Designing a minibinder against UPF0301 protein A2341_01715

An isoleucine on a helix of the bacterial UPF0301 protein A2341_01715 stood out at this site, with side chains from several strands of a 68-residue minibinder gathered around it. All structures and outcomes here were computed, with prediction standing in for experiment.

Target sequence: MSIVETELAAPSFLIAVPQLGDPNFVRGVVLLLEHGEDGSMGLLINRPSNLDIGTFCSSQSMQFRGDPSSLVFQGGPVQPDRAFILHASDHEGPETENVSGELKLSYSLESLRLLVEKPPPRMRIYLGYAGWGPGQLADEVIQGAWLVTNPVENLTFVDDPDAVWEEALRSMGIDSALLMHSGAVH

Starting binder: MRRRRIKIINIRASEIDEEELQDIIQYFAENFRDYPDETVIINFTGPDGELYTVIFSEDRRRVYLFRR

That residue, target Ile142, lay against binder Ile6, Thr39, Ile41 and Ile55. Nearby, the binder's first strand ran antiparallel to the target's N-terminal segment, with backbone hydrogen bonds from binder Ile6, Ile8, Asn10 and Arg12 to target Leu8, Thr6, Val4 and Ser2, respectively. A script chose the replacements, always in the binder and always on the running best.

Round 1 put tryptophan in place of Arg2, phenylalanine in place of Ile8, lysine in place of Asn10 and aspartate in place of Glu50. These seemed to leave predicted affinity far lower, and no reliable complex emerged. Binder Ile8 had rested against target Val148, whose backbone hydrogen-bonded to binder Asn10. A ring or a charge may have fitted poorly there. The start remained the running best.

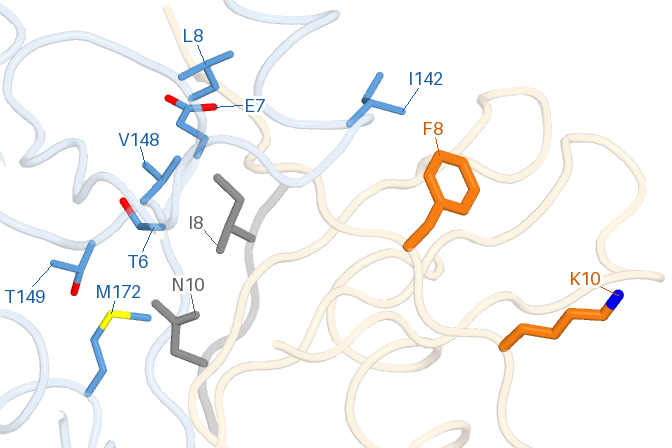
Phenylalanine in place of Ile8 and lysine in place of Asn10, overlaid on the earlier pose, with old side chains gray, new ones orange and target residues, including Val148 and Met172, blue. Throughout, dashed lines are the polar contacts of just the one model drawn; the description keeps to bonds found in a majority of the models.

With isoleucine in place of Arg4, valine in place of Ile9 and glycine in place of Ala13, what happened to predicted binding in round 2 was that it dropped sharply. Isoleucine could not reproduce the salt bridge from binder Arg4 to target Asp139, and glycine removed the methyl group beside target Met1. Either loss may have mattered, and the set was discarded.

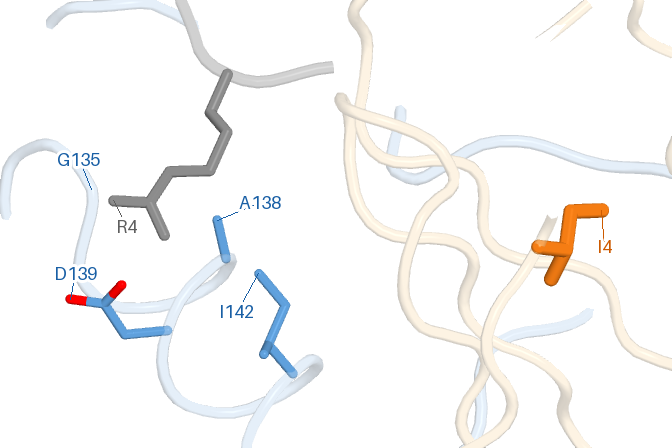
Isoleucine in place of Arg4, overlaid on the earlier pose, with target Ala138 and Asp139.

Should the binder carry glutamate in place of Asn10 and isoleucine in place of Thr53, round 3 predicted, its affinity would fall steeply. Binder Thr53 had no consistent target contact, whereas Asn10 lay against target Met172 and the Val148 backbone, plausibly a costly place to bury a charge. Neither replacement was kept.

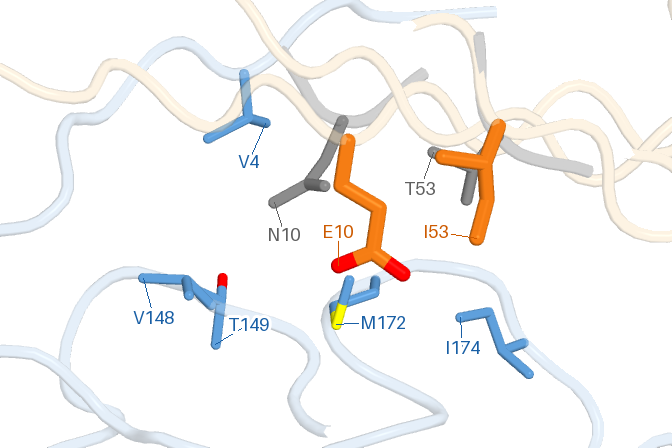
Glutamate in place of Asn10 and isoleucine in place of Thr53, overlaid on the earlier pose, with target Val148 and Met172.

In round 4, the sequence containing leucine in place of Lys7 and valine in place of Ile24 was predicted to bind far more loosely and was dropped. The lysine had only brushed target Glu5 through Glu7, and the isoleucine had touched target Met1. Losing a positive charge near those glutamates may have hurt, but such light contacts hardly explained so large a fall.

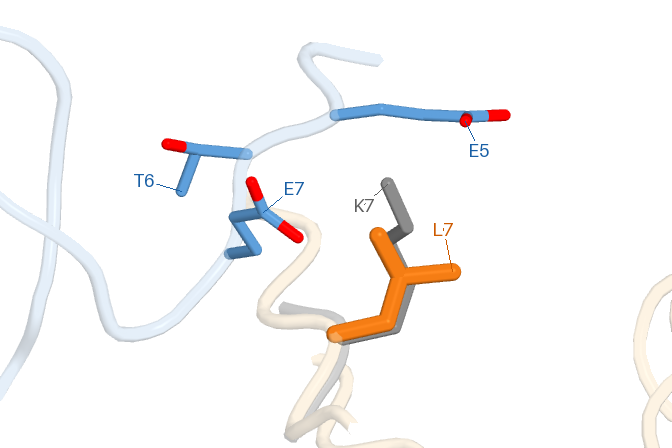
Leucine in place of Lys7, overlaid on the earlier pose, with target Glu5, Thr6 and Glu7.

It seemed in round 5 that valine in place of Ile8, leucine in place of Thr45 and alanine in place of Glu50 left predicted affinity about where it was. The smaller valine gave up target Glu7 and Leu8 but kept the backbone bond to Thr6 and the contact with Val148, apparently enough. The other positions had only grazed the target. The running best stood.

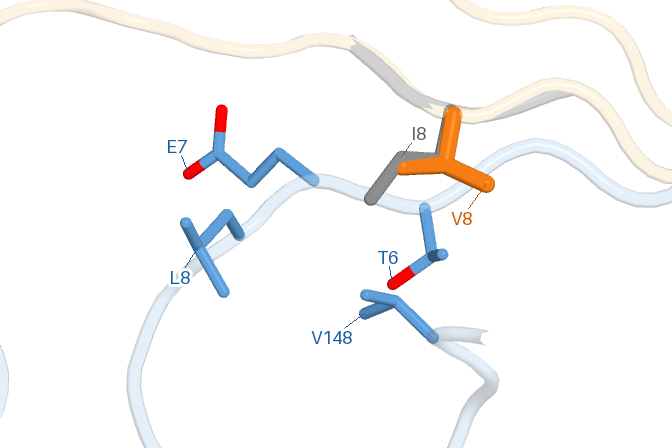
Valine in place of Ile8, with target Thr6 and Val148.

Round 6 brought arginine in place of Lys7, leucine in place of Ile8, valine in place of Thr39 and tyrosine in place of Arg67. Predicted binding went up, and this became the running best. The new arginine formed a salt bridge with target Glu5, the leucine preserved the strand pairing, and the valine offered target Ile142 a methyl instead of a hydroxyl. The tyrosine merely skimmed target Ser182. Elsewhere, binder Ile6 and Ile11 gained target Val141 and Ile3, while a few contacts lapsed. Charge pairing and a more nonpolar patch could both have helped.

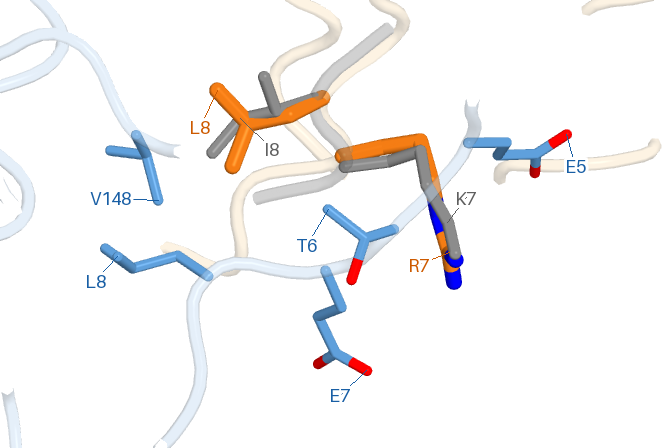
Leucine in place of Ile8 and arginine in place of Lys7, with target Glu5, Thr6 and Val148.

Should the binder carry valine in place of Ile9, phenylalanine in place of both Leu51 and Tyr64, and valine in place of Arg68, as in round 7, its predicted affinity would fall far below the running best. Binder Leu51 had nestled against target Leu147 and Ile174, where a rigid ring might not fit. Binder Arg68 had hydrogen-bonded to the backbone of target Gly144, another possible loss. Nothing was retained.

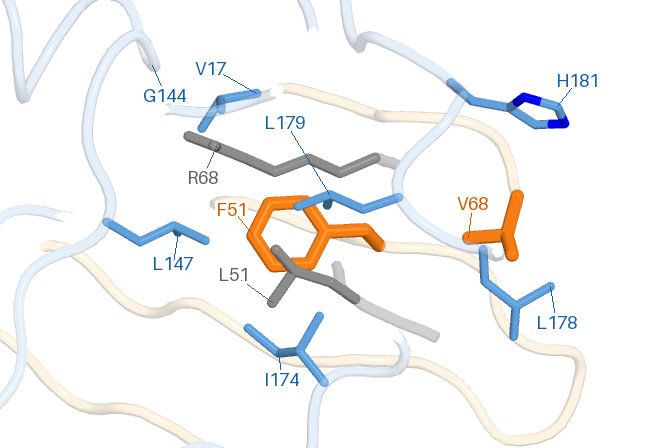
Valine in place of Arg68 and phenylalanine in place of Leu51, overlaid on the earlier pose, with target Gly144, Leu147 and Ile174.

The round 8 sequence, containing serine in place of Ile6, glycine in place of Ala13, proline in place of Phe66 and tyrosine in place of Arg68, bound far more loosely in the prediction and was set aside. Binder Ile6 had covered target Leu8, Ala138, Val141 and Ile142, a greasy surface ill suited to a small polar serine. Proline, lacking a backbone NH, may also have disrupted the binder's fourth strand.

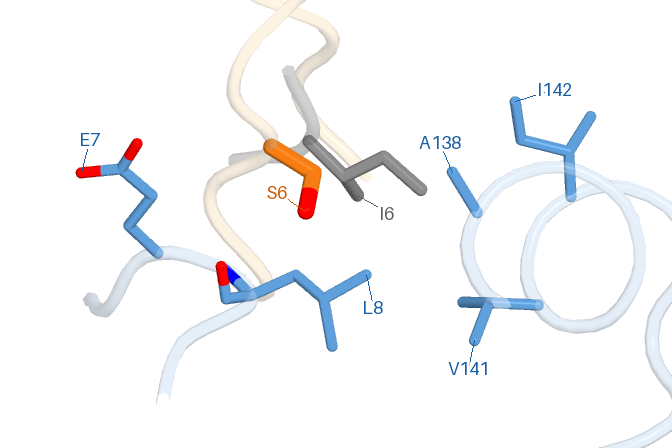
Serine in place of Ile6, overlaid on the earlier pose, with target Leu8, Val141 and Ile142.

In round 9, phenylalanine in place of Arg7, leucine in place of Ala13, serine in place of Asp48 and histidine in place of Arg68 appeared to leave modelled affinity much lower, and none was kept. The two arginines had supplied the salt bridge to target Glu5 and the hydrogen bond to target Gly144, making their loss the likelier cause.

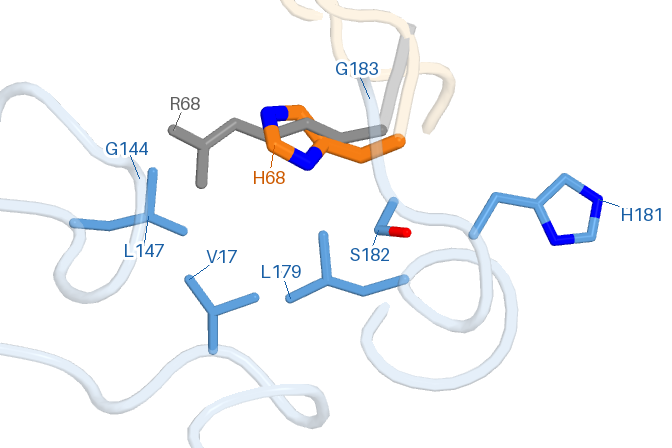
Histidine in place of Arg68, overlaid on the earlier pose, with target Gly144 and Leu147.

What happened in round 10, with lysine in place of Arg12, alanine in place of Ile55 and isoleucine in place of Phe66, was that predicted binding rose, and all three were carried forward. The lysine kept the backbone bond to target Ser2 and still touched Met172. The alanine made no lasting contact, and the isoleucine only brushed the target. With the salt bridge to target Glu5 and the hydrogen bond to Gly144 both gone, the contacts did not explain the gain.

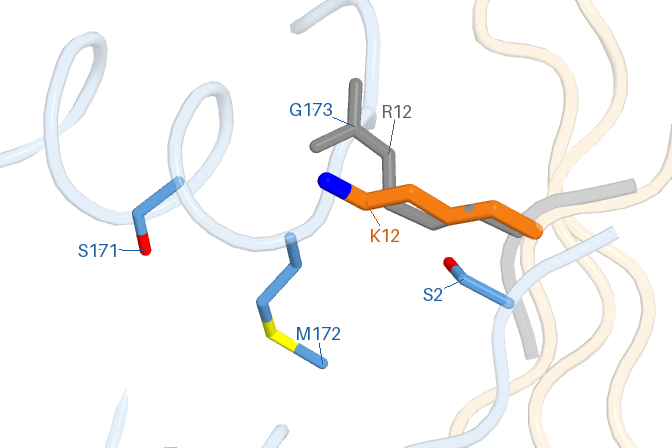
Lysine in place of Arg12, with target Ser2 and Met172.

Should the binder carry tyrosine in place of Arg3 and valine in place of Ala13, round 11 predicted, its affinity would rise. The arginine had lain along target Gly36 and Glu37, and the tyrosine extended that contact to His35, while the valine stayed clear of the target. A broad ring may have covered that surface better, though it was not tested alone. Both joined the running best.

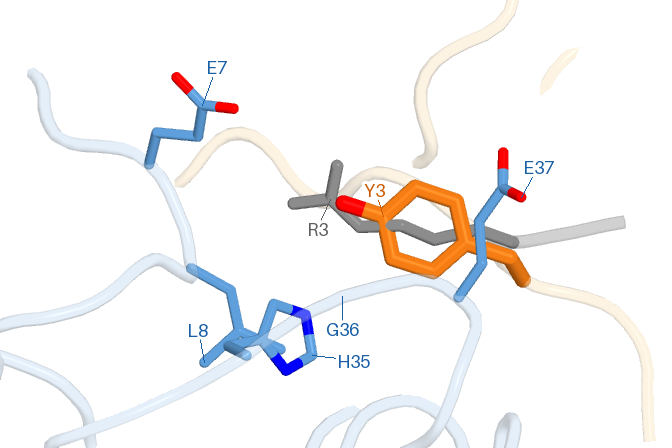
Tyrosine in place of Arg3, with target His35, Gly36 and Glu37.

In round 12, the sequence containing glutamate in place of Asn10 and valine in place of Tyr64 was predicted to bind much more loosely and was discarded. Binder Tyr64 lay outside the interface, while Asn10 paired with target Val4, so suspicion fell on the glutamate.

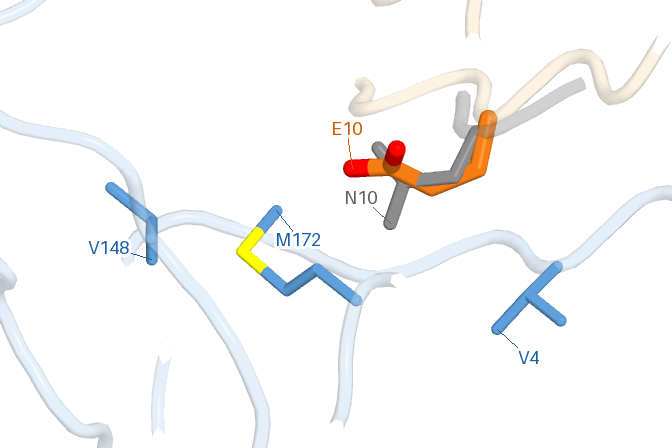
Glutamate in place of Asn10, overlaid on the earlier pose, with target Val4, Val148 and Met172.

It seemed in round 13 that tyrosine in place of Phe32, isoleucine in place of Thr45 and valine in place of Tyr64 left predicted affinity lower, so the running best stood. The new tyrosine hydrogen-bonded to target Glu5 and the isoleucine settled against Gly173 and Ile174, although binder Ile6 lost target Val141. These mixed changes gave no clear cause. A complex still formed with valine at binder position 64, strengthening the case against the previous round's glutamate.

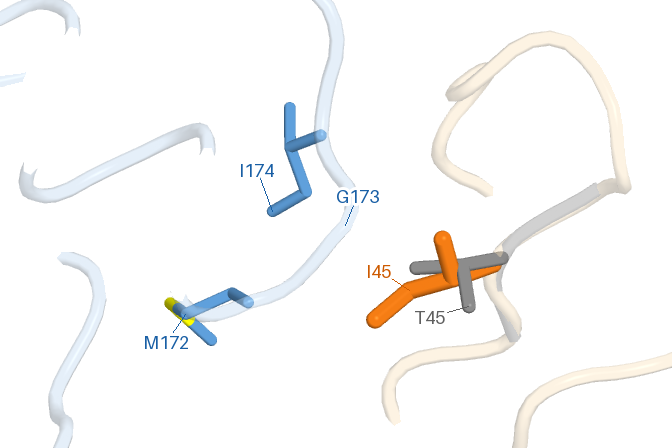
Isoleucine in place of Thr45, with target Met172, Gly173 and Ile174.

With isoleucine in place of Leu8, leucine in place of Ile9 and asparagine in place of Tyr67, predicted binding in round 14 stayed roughly put, as did the running best. The exchanged isomers kept their contacts, including target Val148 and Glu5. The asparagine surrendered the tyrosine's hold on target Leu179 and Ser182, perhaps offset by binder Arg68 regaining its hydrogen bond to target Gly144.

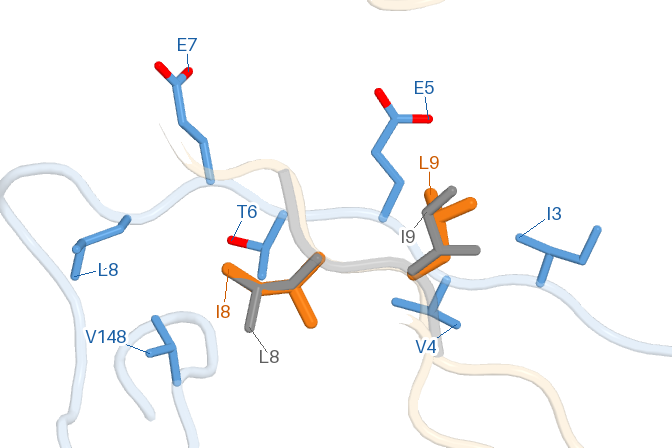
Isoleucine in place of Leu8 and leucine in place of Ile9, with target Glu5, Thr6 and Val148.

Should the binder carry lysine in place of Arg2, isoleucine in place of Leu51 and aspartate in place of Ile66, as in round 15, its computed affinity would fall sharply. Isoleucine branches nearer the backbone than leucine and may have fitted target Leu147 and Ile174 poorly. Aspartate, a weak strand former, could equally have unsettled the binder's fourth strand. The set was dropped.

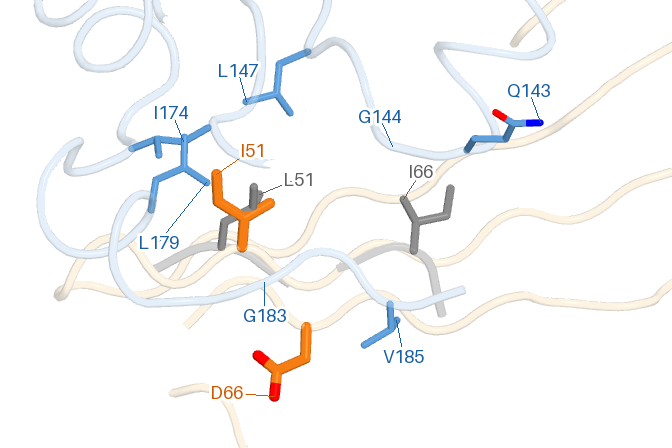
Isoleucine in place of Leu51 and aspartate in place of Ile66, overlaid on the earlier pose, with target Gly144, Leu147 and Ile174.

The round 16 sequence, containing glutamate in place of both Asn10 and Ile66 and asparagine in place of Lys12, was modelled as binding far more loosely and went no further. Binder Asn10 and Lys12 had paired with target Val4 and Ser2. Those bonds used only backbone atoms, so any damage to them was presumably indirect.

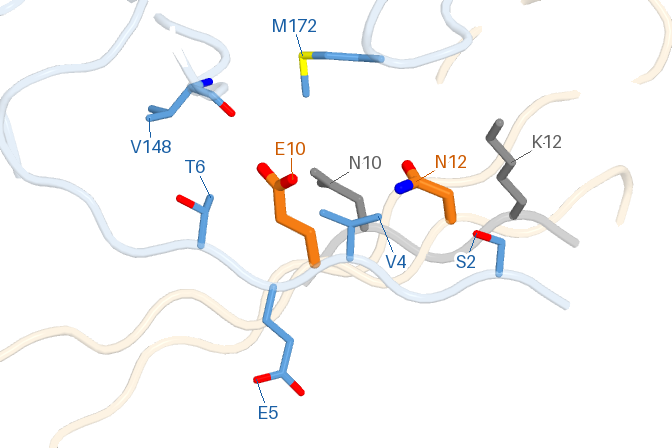
Glutamate in place of Asn10 and asparagine in place of Lys12, overlaid on the earlier pose, with target Ser2 and Val4.

In round 17, glutamate in place of Asn10 and isoleucine in place of Thr53 seemed to leave predicted affinity far lower, and neither was kept. As in round 3, no trustworthy pose emerged, suggesting that the intervening changes had made a charge beside target Val4 no more welcome.

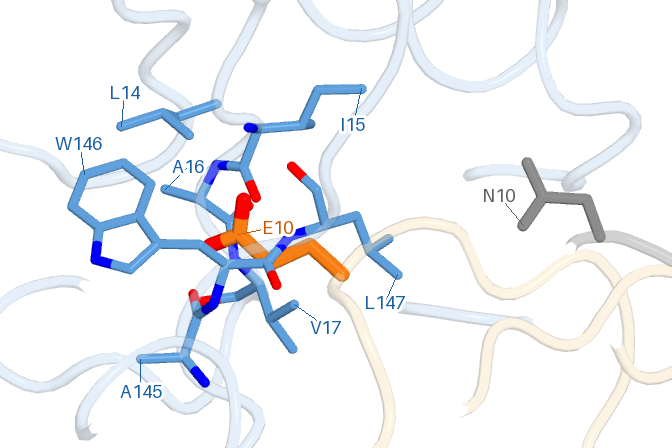
Glutamate in place of Asn10, overlaid on the earlier pose, with target Val17, Trp146 and Leu147.

The best design overall came from round 11 and was predicted to bind far better than the start. It carried the new residues Tyr3, Arg7, Leu8, Lys12, Val13, Val39, Ala55, Ile66 and Tyr67.

Final binder: MRYRRIRLINIKVSEIDEEELQDIIQYFAENFRDYPDEVVIINFTGPDGELYTVAFSEDRRRVYLIYR

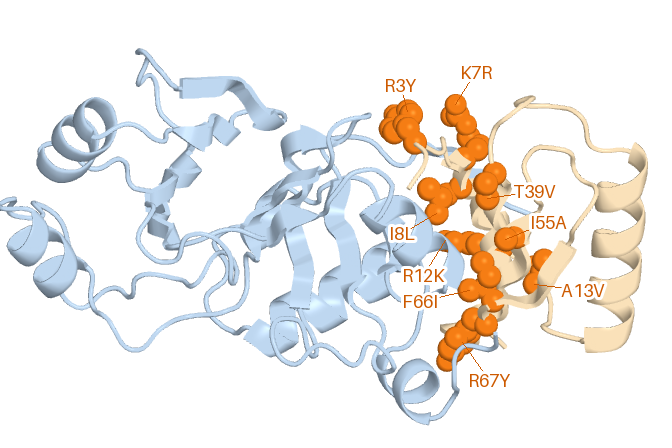
The whole final complex, with the target pale blue, the binder pale orange and side chains that differ from the start as orange spheres.

The predictions favored a binder strand paired with the target's N-terminal segment through positions 6, 8, 10 and 12. Binder position 8 accepted isoleucine, leucine or valine, and position 12 arginine or lysine, while every design with a reliable pose kept Asn10. They also favored aliphatic side chains on the nonpolar patches: binder Ile6, Val39 and Ile41 around target Ile142, and binder Leu51 against target Leu147 and Ile174. Around these, binder Arg4 met target Asp139, binder Arg5 and Arg7 met target Glu7, and binder Tyr3 and Tyr35 lay against target His35 and Glu5.

The clearest thing to avoid was a charge at binder position 10. More tentatively, since replacements always came in groups, the predictions disfavored a small polar residue at 6, a ring at 8, a different shape at 51, proline or an acid at 66, and loss of the positive side chains at 4, 7 and 68.